Swap by swap: a nanobody against a DUF2969 protein

The target is a DUF2969 domain-containing protein from Apilactobacillus.

Target sequence: MSKGKKNIEVTLDTQNVNGEEREVLFVGKQEVGFIRQMDEEKFEAVFDEDNVFKAKSLDEGIELLISQYNLHKG

Starting nanobody, numbered sequentially along its chain: EVQLVESGGGVVQPGRSLRLSCAASGFTLSNYNNHWVRQAPGKGLEWIGNIGTSGIIVYNPSLKSLVTISRDDSTNTLYLQMNSLRAEDTAIYYCARRLKGYTKDPELFDYWGKGTLVTVSS

Predicted structure:
Amino acid sequence: MSKGKKNIEVTLDTQNVNGEEREVLFVGKQEVGFIRQMDEEKFEAVFDEDNVFKAKSLDEGIELLISQYNLHKG
Amino acid sequence: EVQLVESGGGVVQPGRSLRLSCAASGFTLSNYNNHWVRQAPGKGLEWIGNIGTSGIIVYNPSLKSLVTISRDDSTNTLYLQMNSLRAEDTAIYYCARRLKGYTKDPELFDYWGKGTLVTVSS
């Protein structure tokens, strides 16, 4: 793992998709994935069809998506 | 006792830059999600961004080009750098703390500073 130790900067855009609110994560102009709340402390971080992760908070969901982004970015 | 104290506000001309500070006491910033929020005269609260426990900085996309959030762990201080200020950036700027959980909803922030006024006037 060669990830550096600097602050990663992202944006979250709240979007409504078919009546469901989700937080869409961007790194620059690139959409990385989204996070949706399933229950009070249950979140789902969706990177793509094959990479969907459970999380306990928005922050954890963000971290999971960033981890996947870094792995696939190369 | 948990306290957040903002400073650095004032009157600035359009196009200028300003850095706001938020000194935290009673807790360690890096253990919480810490947010900047602003309220323009006669408007609701507008979330600016946050820095979380992992050090990832998250911005409101509409404000990303105008602001930079940083944190100095050695002084337990949160910063908001604002550039190319416009009259519409006139607002009271607050720092706030959030425990875990999903939200950009200000009602779920557990501690707030008193705010610092920024007036951008030509």
């Amino acid at each position: 793992m060669s990830k550096g130790k600097k602050n990663i900067e992202v944006t979250l855009d709240t979007q409504n998709v078919n009546g469901e609110e989700r937080e869409v994560l961007f790194v620059g102009k690139q959409e990385v994935g989204f996070i949706r709340q399933m229950d009070e402390e249950k979140f789902e971080a969706v990177f793509d069809e094959d990479n969907v992760f459970k999380a306990k908070s928005l922050d954890e969901g963000i971290e999971l998506l960033i981890s996947q982004y870094n792995l696939h970015k190369g | 006792e948990v306290q957040l104290v903002e400073s650095g506000g004032g009157v600035v001309q359009p196009g200028r830059s300003l850095r706001l500070s938020c000194a935290a006491s009673g807790f360690t910033l890096s253990n919480y999600n810490n947010h900047w929020v602003r309220q323009a005269p006669g408007k609701g609260l507008e979330w600016i961004g946050n820095i979380g426990t992992s050090g990832i900085i998250v911005y409101n996309p509409s404000l990303k080009s105008l602001v930079t959030i940083s944190r100095d762990d050695s002084t337990n201080t949160l910063y908001l750098q604002m550039n190319s200020l416009r009259a519409e950036d006139t607002a009271i700027y607050y720092c706030a703390r959030r425990l875990k959980g999903y939200t950009k909803d200000p009602e779920l922030f557990d501690y707030w500073g008193k705010g610092t006024l920024v007036t951008v006037s030509s």

All structures and binding effects here come from computation, not measurement.

Does binding survive S54N+T103S+K104T intact? Prediction: No, it weakens relative to the starting nanobody, our first baseline. These swaps alter a polar side chain in the binder's CDR2 loop and trim two in CDR3, removing a positive charge. Neither sequence can be placed reliably on the target, so contacts offer no explanation.

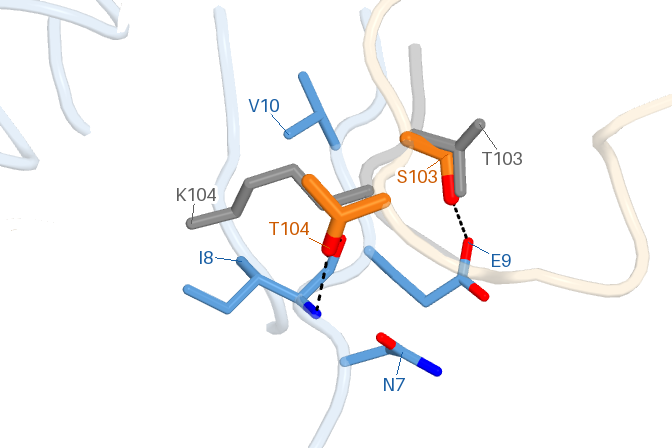
Overlay of K104T and T103S near target N7, I8, E9 and V10, with old side chains gray, new ones orange and target residues blue. Dashes in these pictures mark polar contacts in a single prediction; a bond that most other predictions lack is treated as absent in the text.

Can the I57V design out-bind the baseline? Prediction: No, it falls short. Valine keeps the branching of this CDR2 side chain but has one carbon fewer. The binding position remains uncertain, and isoleucine stays.

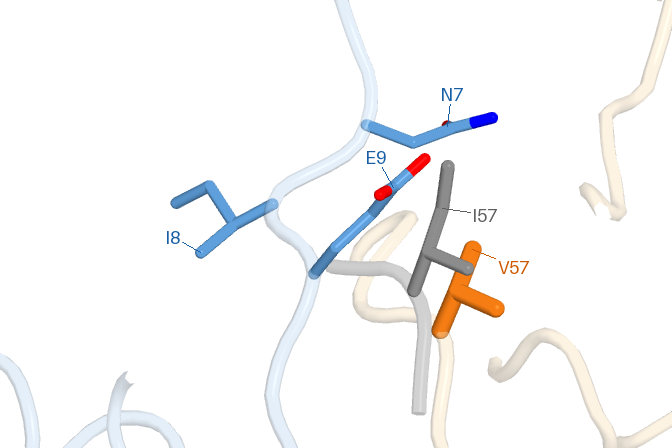
I57V beside target N7, I8 and E9.

Does G52R+K104R+D105N damage binding? Prediction: It does; binding suffers. CDR2 gains a long, positive side chain and CDR3 loses a negative one. With no dependable complex to inspect, the cause is unclear, and the baseline stands.

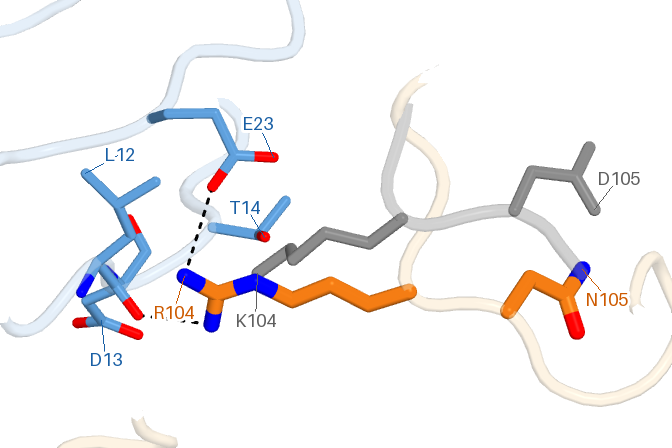
K104R and D105N near target L12, D13, T14 and E23.

Does binding survive G52L intact? Prediction: Yes, and it improves greatly. The nanobody now takes a well-defined position, with L52 in CDR2 resting against D59 and I62 of a target helix. Glycine has no side chain, so leucine probably supplies missing nonpolar surface to cover target I62. This design becomes the baseline.

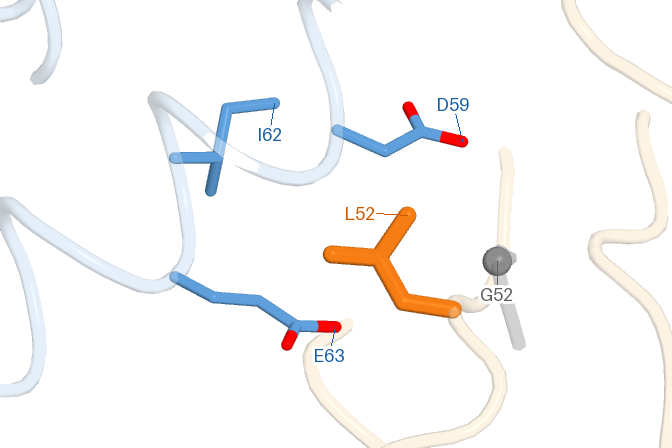
G52L beside target D59, I62 and E63.

Can N33P+I51L+L52V out-bind that baseline? Prediction: No, it roughly ties. In CDR1, N33 hydrogen-bonds to target D59, which proline only grazes. Position 51 has no lasting contact either way. V52 keeps target D59 but trades I62 for E63, and binder S54 also settles against target E63. Gains may offset losses, and the swaps are not kept.

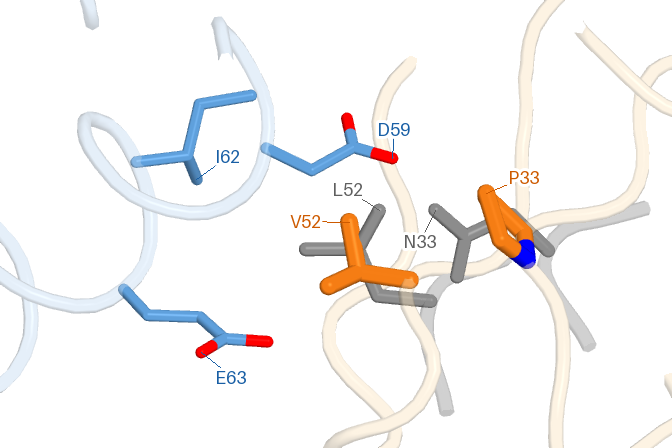
L52V and N33P beside target D59, I62 and E63.

Does Y59E damage binding? Prediction: It does, severely. Y59 in CDR2 lies against target E9 while its backbone hydrogen-bonds to target V10 and L12, much as neighboring strands pair in a sheet. With glutamate, no reliable complex forms. Replacing a ring with a negative charge beside target E9 plausibly costs packing and adds repulsion.

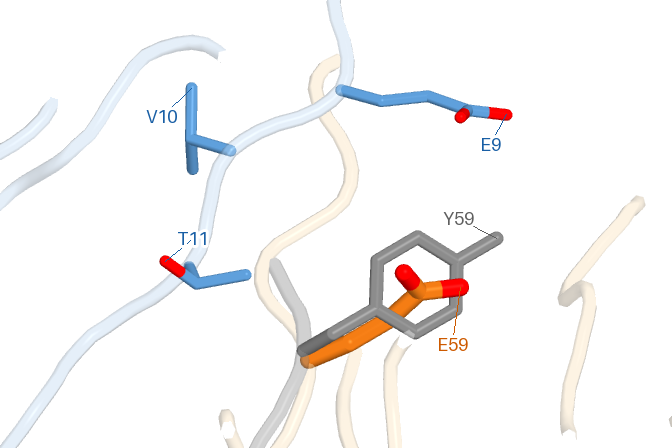
Y59E overlaid near target E9, V10 and T11.

Does binding survive Y102V intact? Prediction: Yes, essentially intact. The CDR3 tyrosine leans on target L58, whereas valine meets neighboring D59. The ring seems dispensable, but without a clear gain the baseline stays.

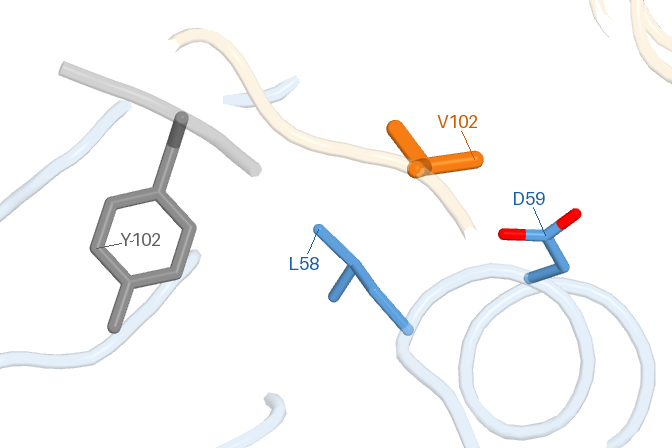
Y102V overlaid near target L58 and D59.

Can L99R+K100Y+P106V out-bind the baseline? Prediction: No, it falls far short. None of these CDR3 positions holds the target steadily in the baseline, yet the variant loses its defined placement. A changed loop shape is possible, though the contacts cannot show it.

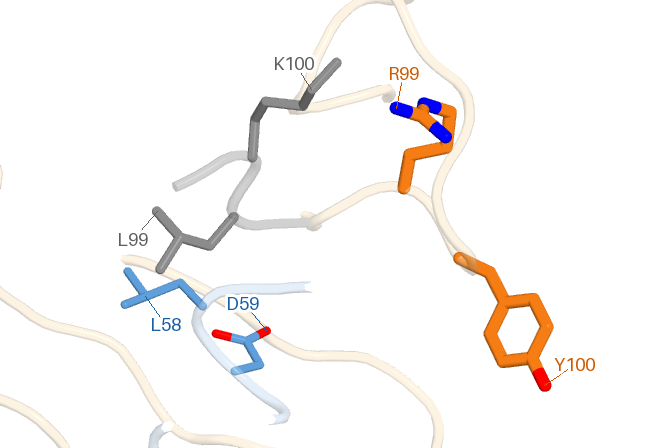
K100Y and L99R overlaid near target L58 and D59.

Does N33L+L52R+T103S damage binding? Prediction: It does; binding suffers badly. The complex becomes uncertain. Leucine cannot reproduce N33's hydrogen bond to target D59, and arginine brings charge where L52 covers nonpolar target I62. Either could be responsible, and T103S cannot be excluded, although T103 has no steady partner in this baseline.

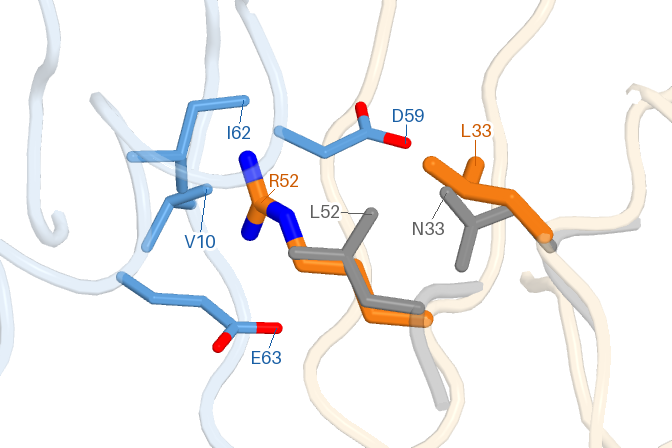
L52R and N33L overlaid near target V10, D59, I62 and E63.

Does binding survive Y59F+L99R+K100D intact? Prediction: Yes, and it improves. F59 lacks the tyrosine hydroxyl but preserves both the packing against target E9 and the backbone bonds to target V10 and L12. Binder positions 99 and 100 still lack stable contacts, so the source of the gain is unresolved. All three swaps enter the baseline.

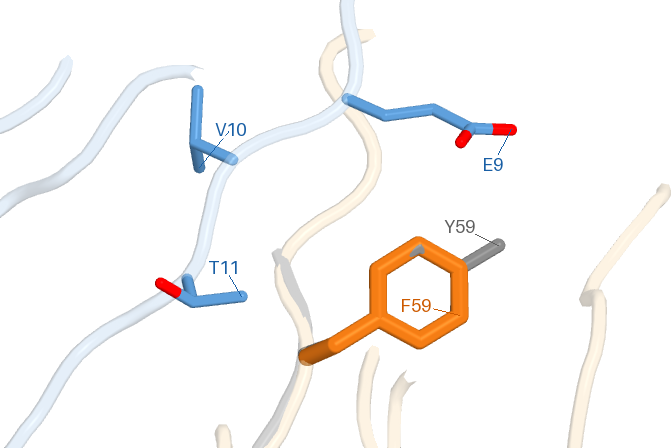
Y59F beside target E9, V10 and T11.

Can L52G+I57A+D105T out-bind the new baseline? Prediction: No, it falls short by a wide margin. In the baseline, L52 covers target D59, I62 and E63, while I57 rests on target N7 and E9 and pairs its backbone with target I8 and V10. Binder D105 has no regular partner. The variant finds no convincing position, probably because shrinking both CDR2 side chains strips packing from helix and strand together.

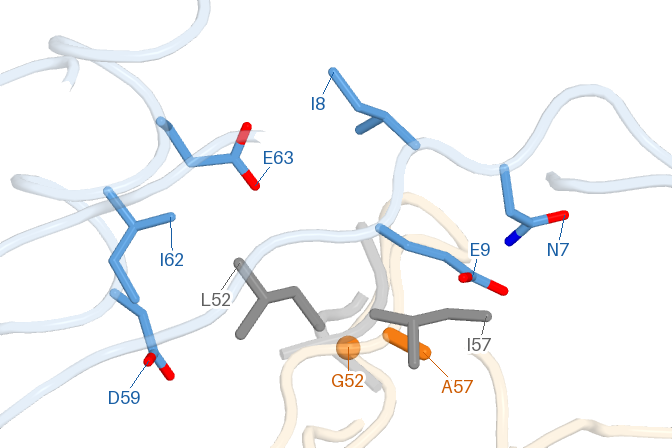
I57A and L52G overlaid near target N7, I8, E9, D59, I62 and E63.

Does T28S+R98S+P106V damage binding? Prediction: It doesn't; binding improves. Neither position 28 in CDR1 nor 98 and 106 in CDR3 engages the target steadily, before or after. The gains appear elsewhere: S54 meets target E63, I56 reaches target I62, and T103 hydrogen-bonds to target D59. Removing a bulky arginine and a rigid proline may let the loops settle differently, though no swap is tested alone. The baseline takes all three.

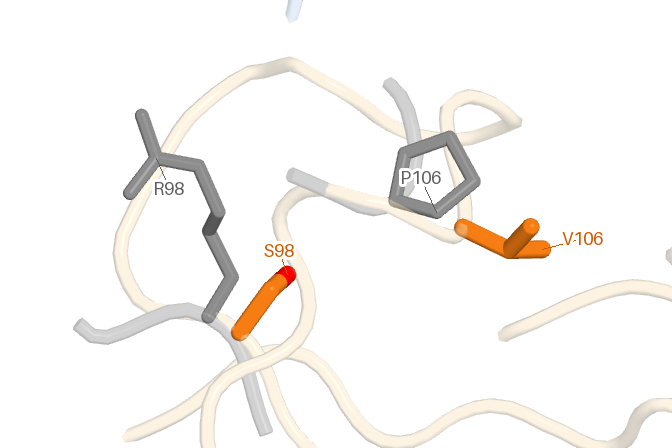
R98S and P106V, with no target residue near enough to draw.

Does binding survive F59Y+G101S+T103S intact? Prediction: No, it weakens sharply. Y59 adds a hydrogen bond to target E9 but loses the backbone bond to target L12. In CDR3, S103 gives up the bond to target D59 and merely brushes L58, while position 101 stays at the fringe. The new bond apparently cannot repay these losses.

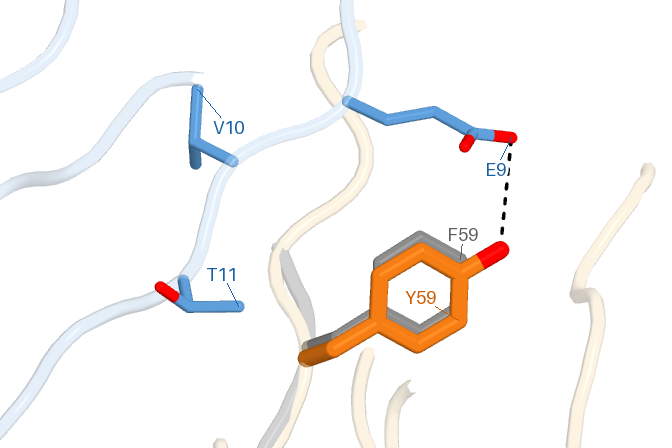
F59Y beside target E9, V10 and T11.

Can F59Y+G101S+K104R out-bind the baseline? Prediction: No, it falls far short. R104 preserves lysine's hydrogen bond to target T14 and salt bridge with target E23, and Y102 gains contact with target L58. But Y59 again bonds to target E9 while releasing L12. This design and the previous one share F59Y+G101S, which casts suspicion on weakened strand pairing, the loss of a flexible glycine, or both.

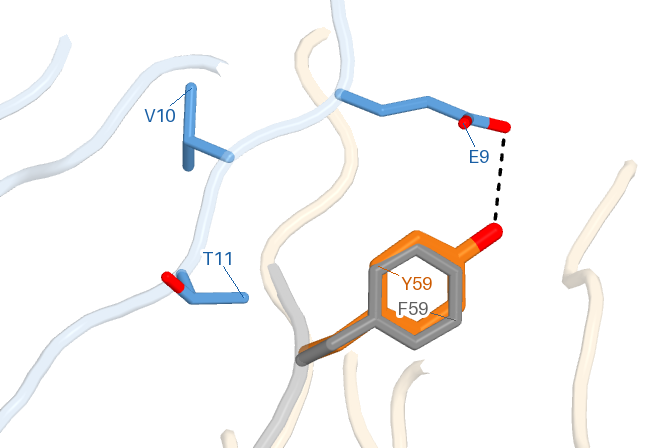
F59Y in this design, with target E9, V10 and T11.

Does G55T+I56N+Y102L damage binding? Prediction: It does; binding suffers. I56 in CDR2 nestles between target I8 and V10 and the helix residues I62, E63 and I66. Asparagine hydrogen-bonds to target E63 and the I8 backbone but keeps only the I66 packing. T55 retains its backbone bond to target N7, L102 engages target L58 and D59, and nearby CDR2 contacts shift both ways. Putting a polar group in a largely hydrophobic groove is the likeliest cost.

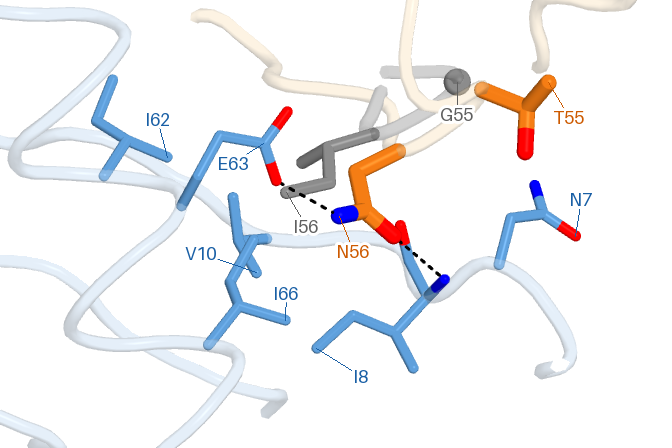
I56N and G55T among target N7, I8, V10, I62, E63 and I66.

Does binding survive I57T intact? Prediction: No, it weakens. Threonine keeps the backbone pairing with target I8 and V10 and adds a hydrogen bond to the I8 backbone, but no longer rests against target N7 and E9. S54 and I56 also lose packing against target E63 and I62, respectively. This single swap suggests that isoleucine's bulk is worth more here than an extra polar bond.

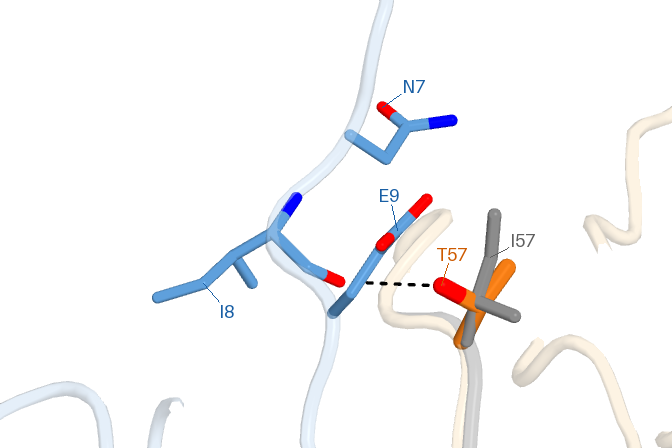
I57T beside target N7, I8 and E9.

Can L52G+I57L+F59Y out-bind the baseline? Prediction: No, it trails far behind. L57 and Y59 preserve their predecessors' contacts, this time including the bond to target L12. G52, however, lets go of target D59, as does T103, and I56 loses target V10. The missing leucine at 52 is the leading suspect, given how much G52L helps on its own.

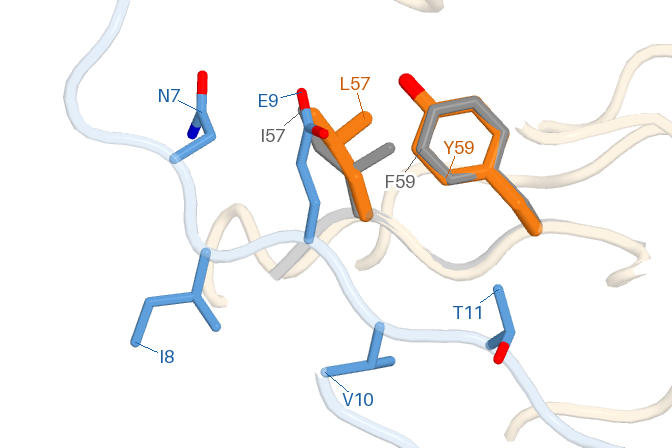
I57L and F59Y along target N7, I8, E9, V10 and T11.

The best design overall carries T28S+G52L+Y59F+R98S+L99R+K100D+P106V and is predicted to bind far better than the start, with a confidently modelled interface.

Final sequence: EVQLVESGGGVVQPGRSLRLSCAASGFSLSNYNNHWVRQAPGKGLEWIGNILTSGIIVFNPSLKSLVTISRDDSTNTLYLQMNSLRAEDTAIYYCARSRDGYTKDVELFDYWGKGTLVTVSS

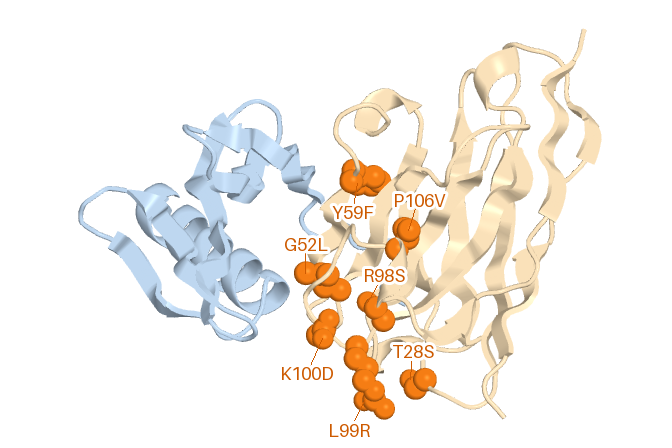
The final complex, with the target pale blue, the binder pale orange and side chains that differ from the start as orange spheres.

What does this target want from a binder? The predictions favor a CDR2 that pairs its backbone with target I8, V10 and L12 while hydrophobic side chains cover the strand and adjacent helix. That means leucine at 52, where valine also appears tolerable, isoleucine at 56 and 57, and an aromatic ring at 59, with phenylalanine the safer choice. Binder V58 and framework P61 extend the packing toward target L12, though neither is varied here.

Around this core, the favored design meets the target's acidic residues with polar or positive partners: N33 and T103 for target D59, S54 for target E63, K64 for target E9 and K104 for target E23. The predictions argue against glycine at 52, a smaller or polar residue at 57 and glutamate at 59, and less directly against arginine at 52 and asparagine at 56. They also counsel care with CDR3 residues that make no steady contact, since grouped swaps there can either improve predicted binding or sharply weaken it.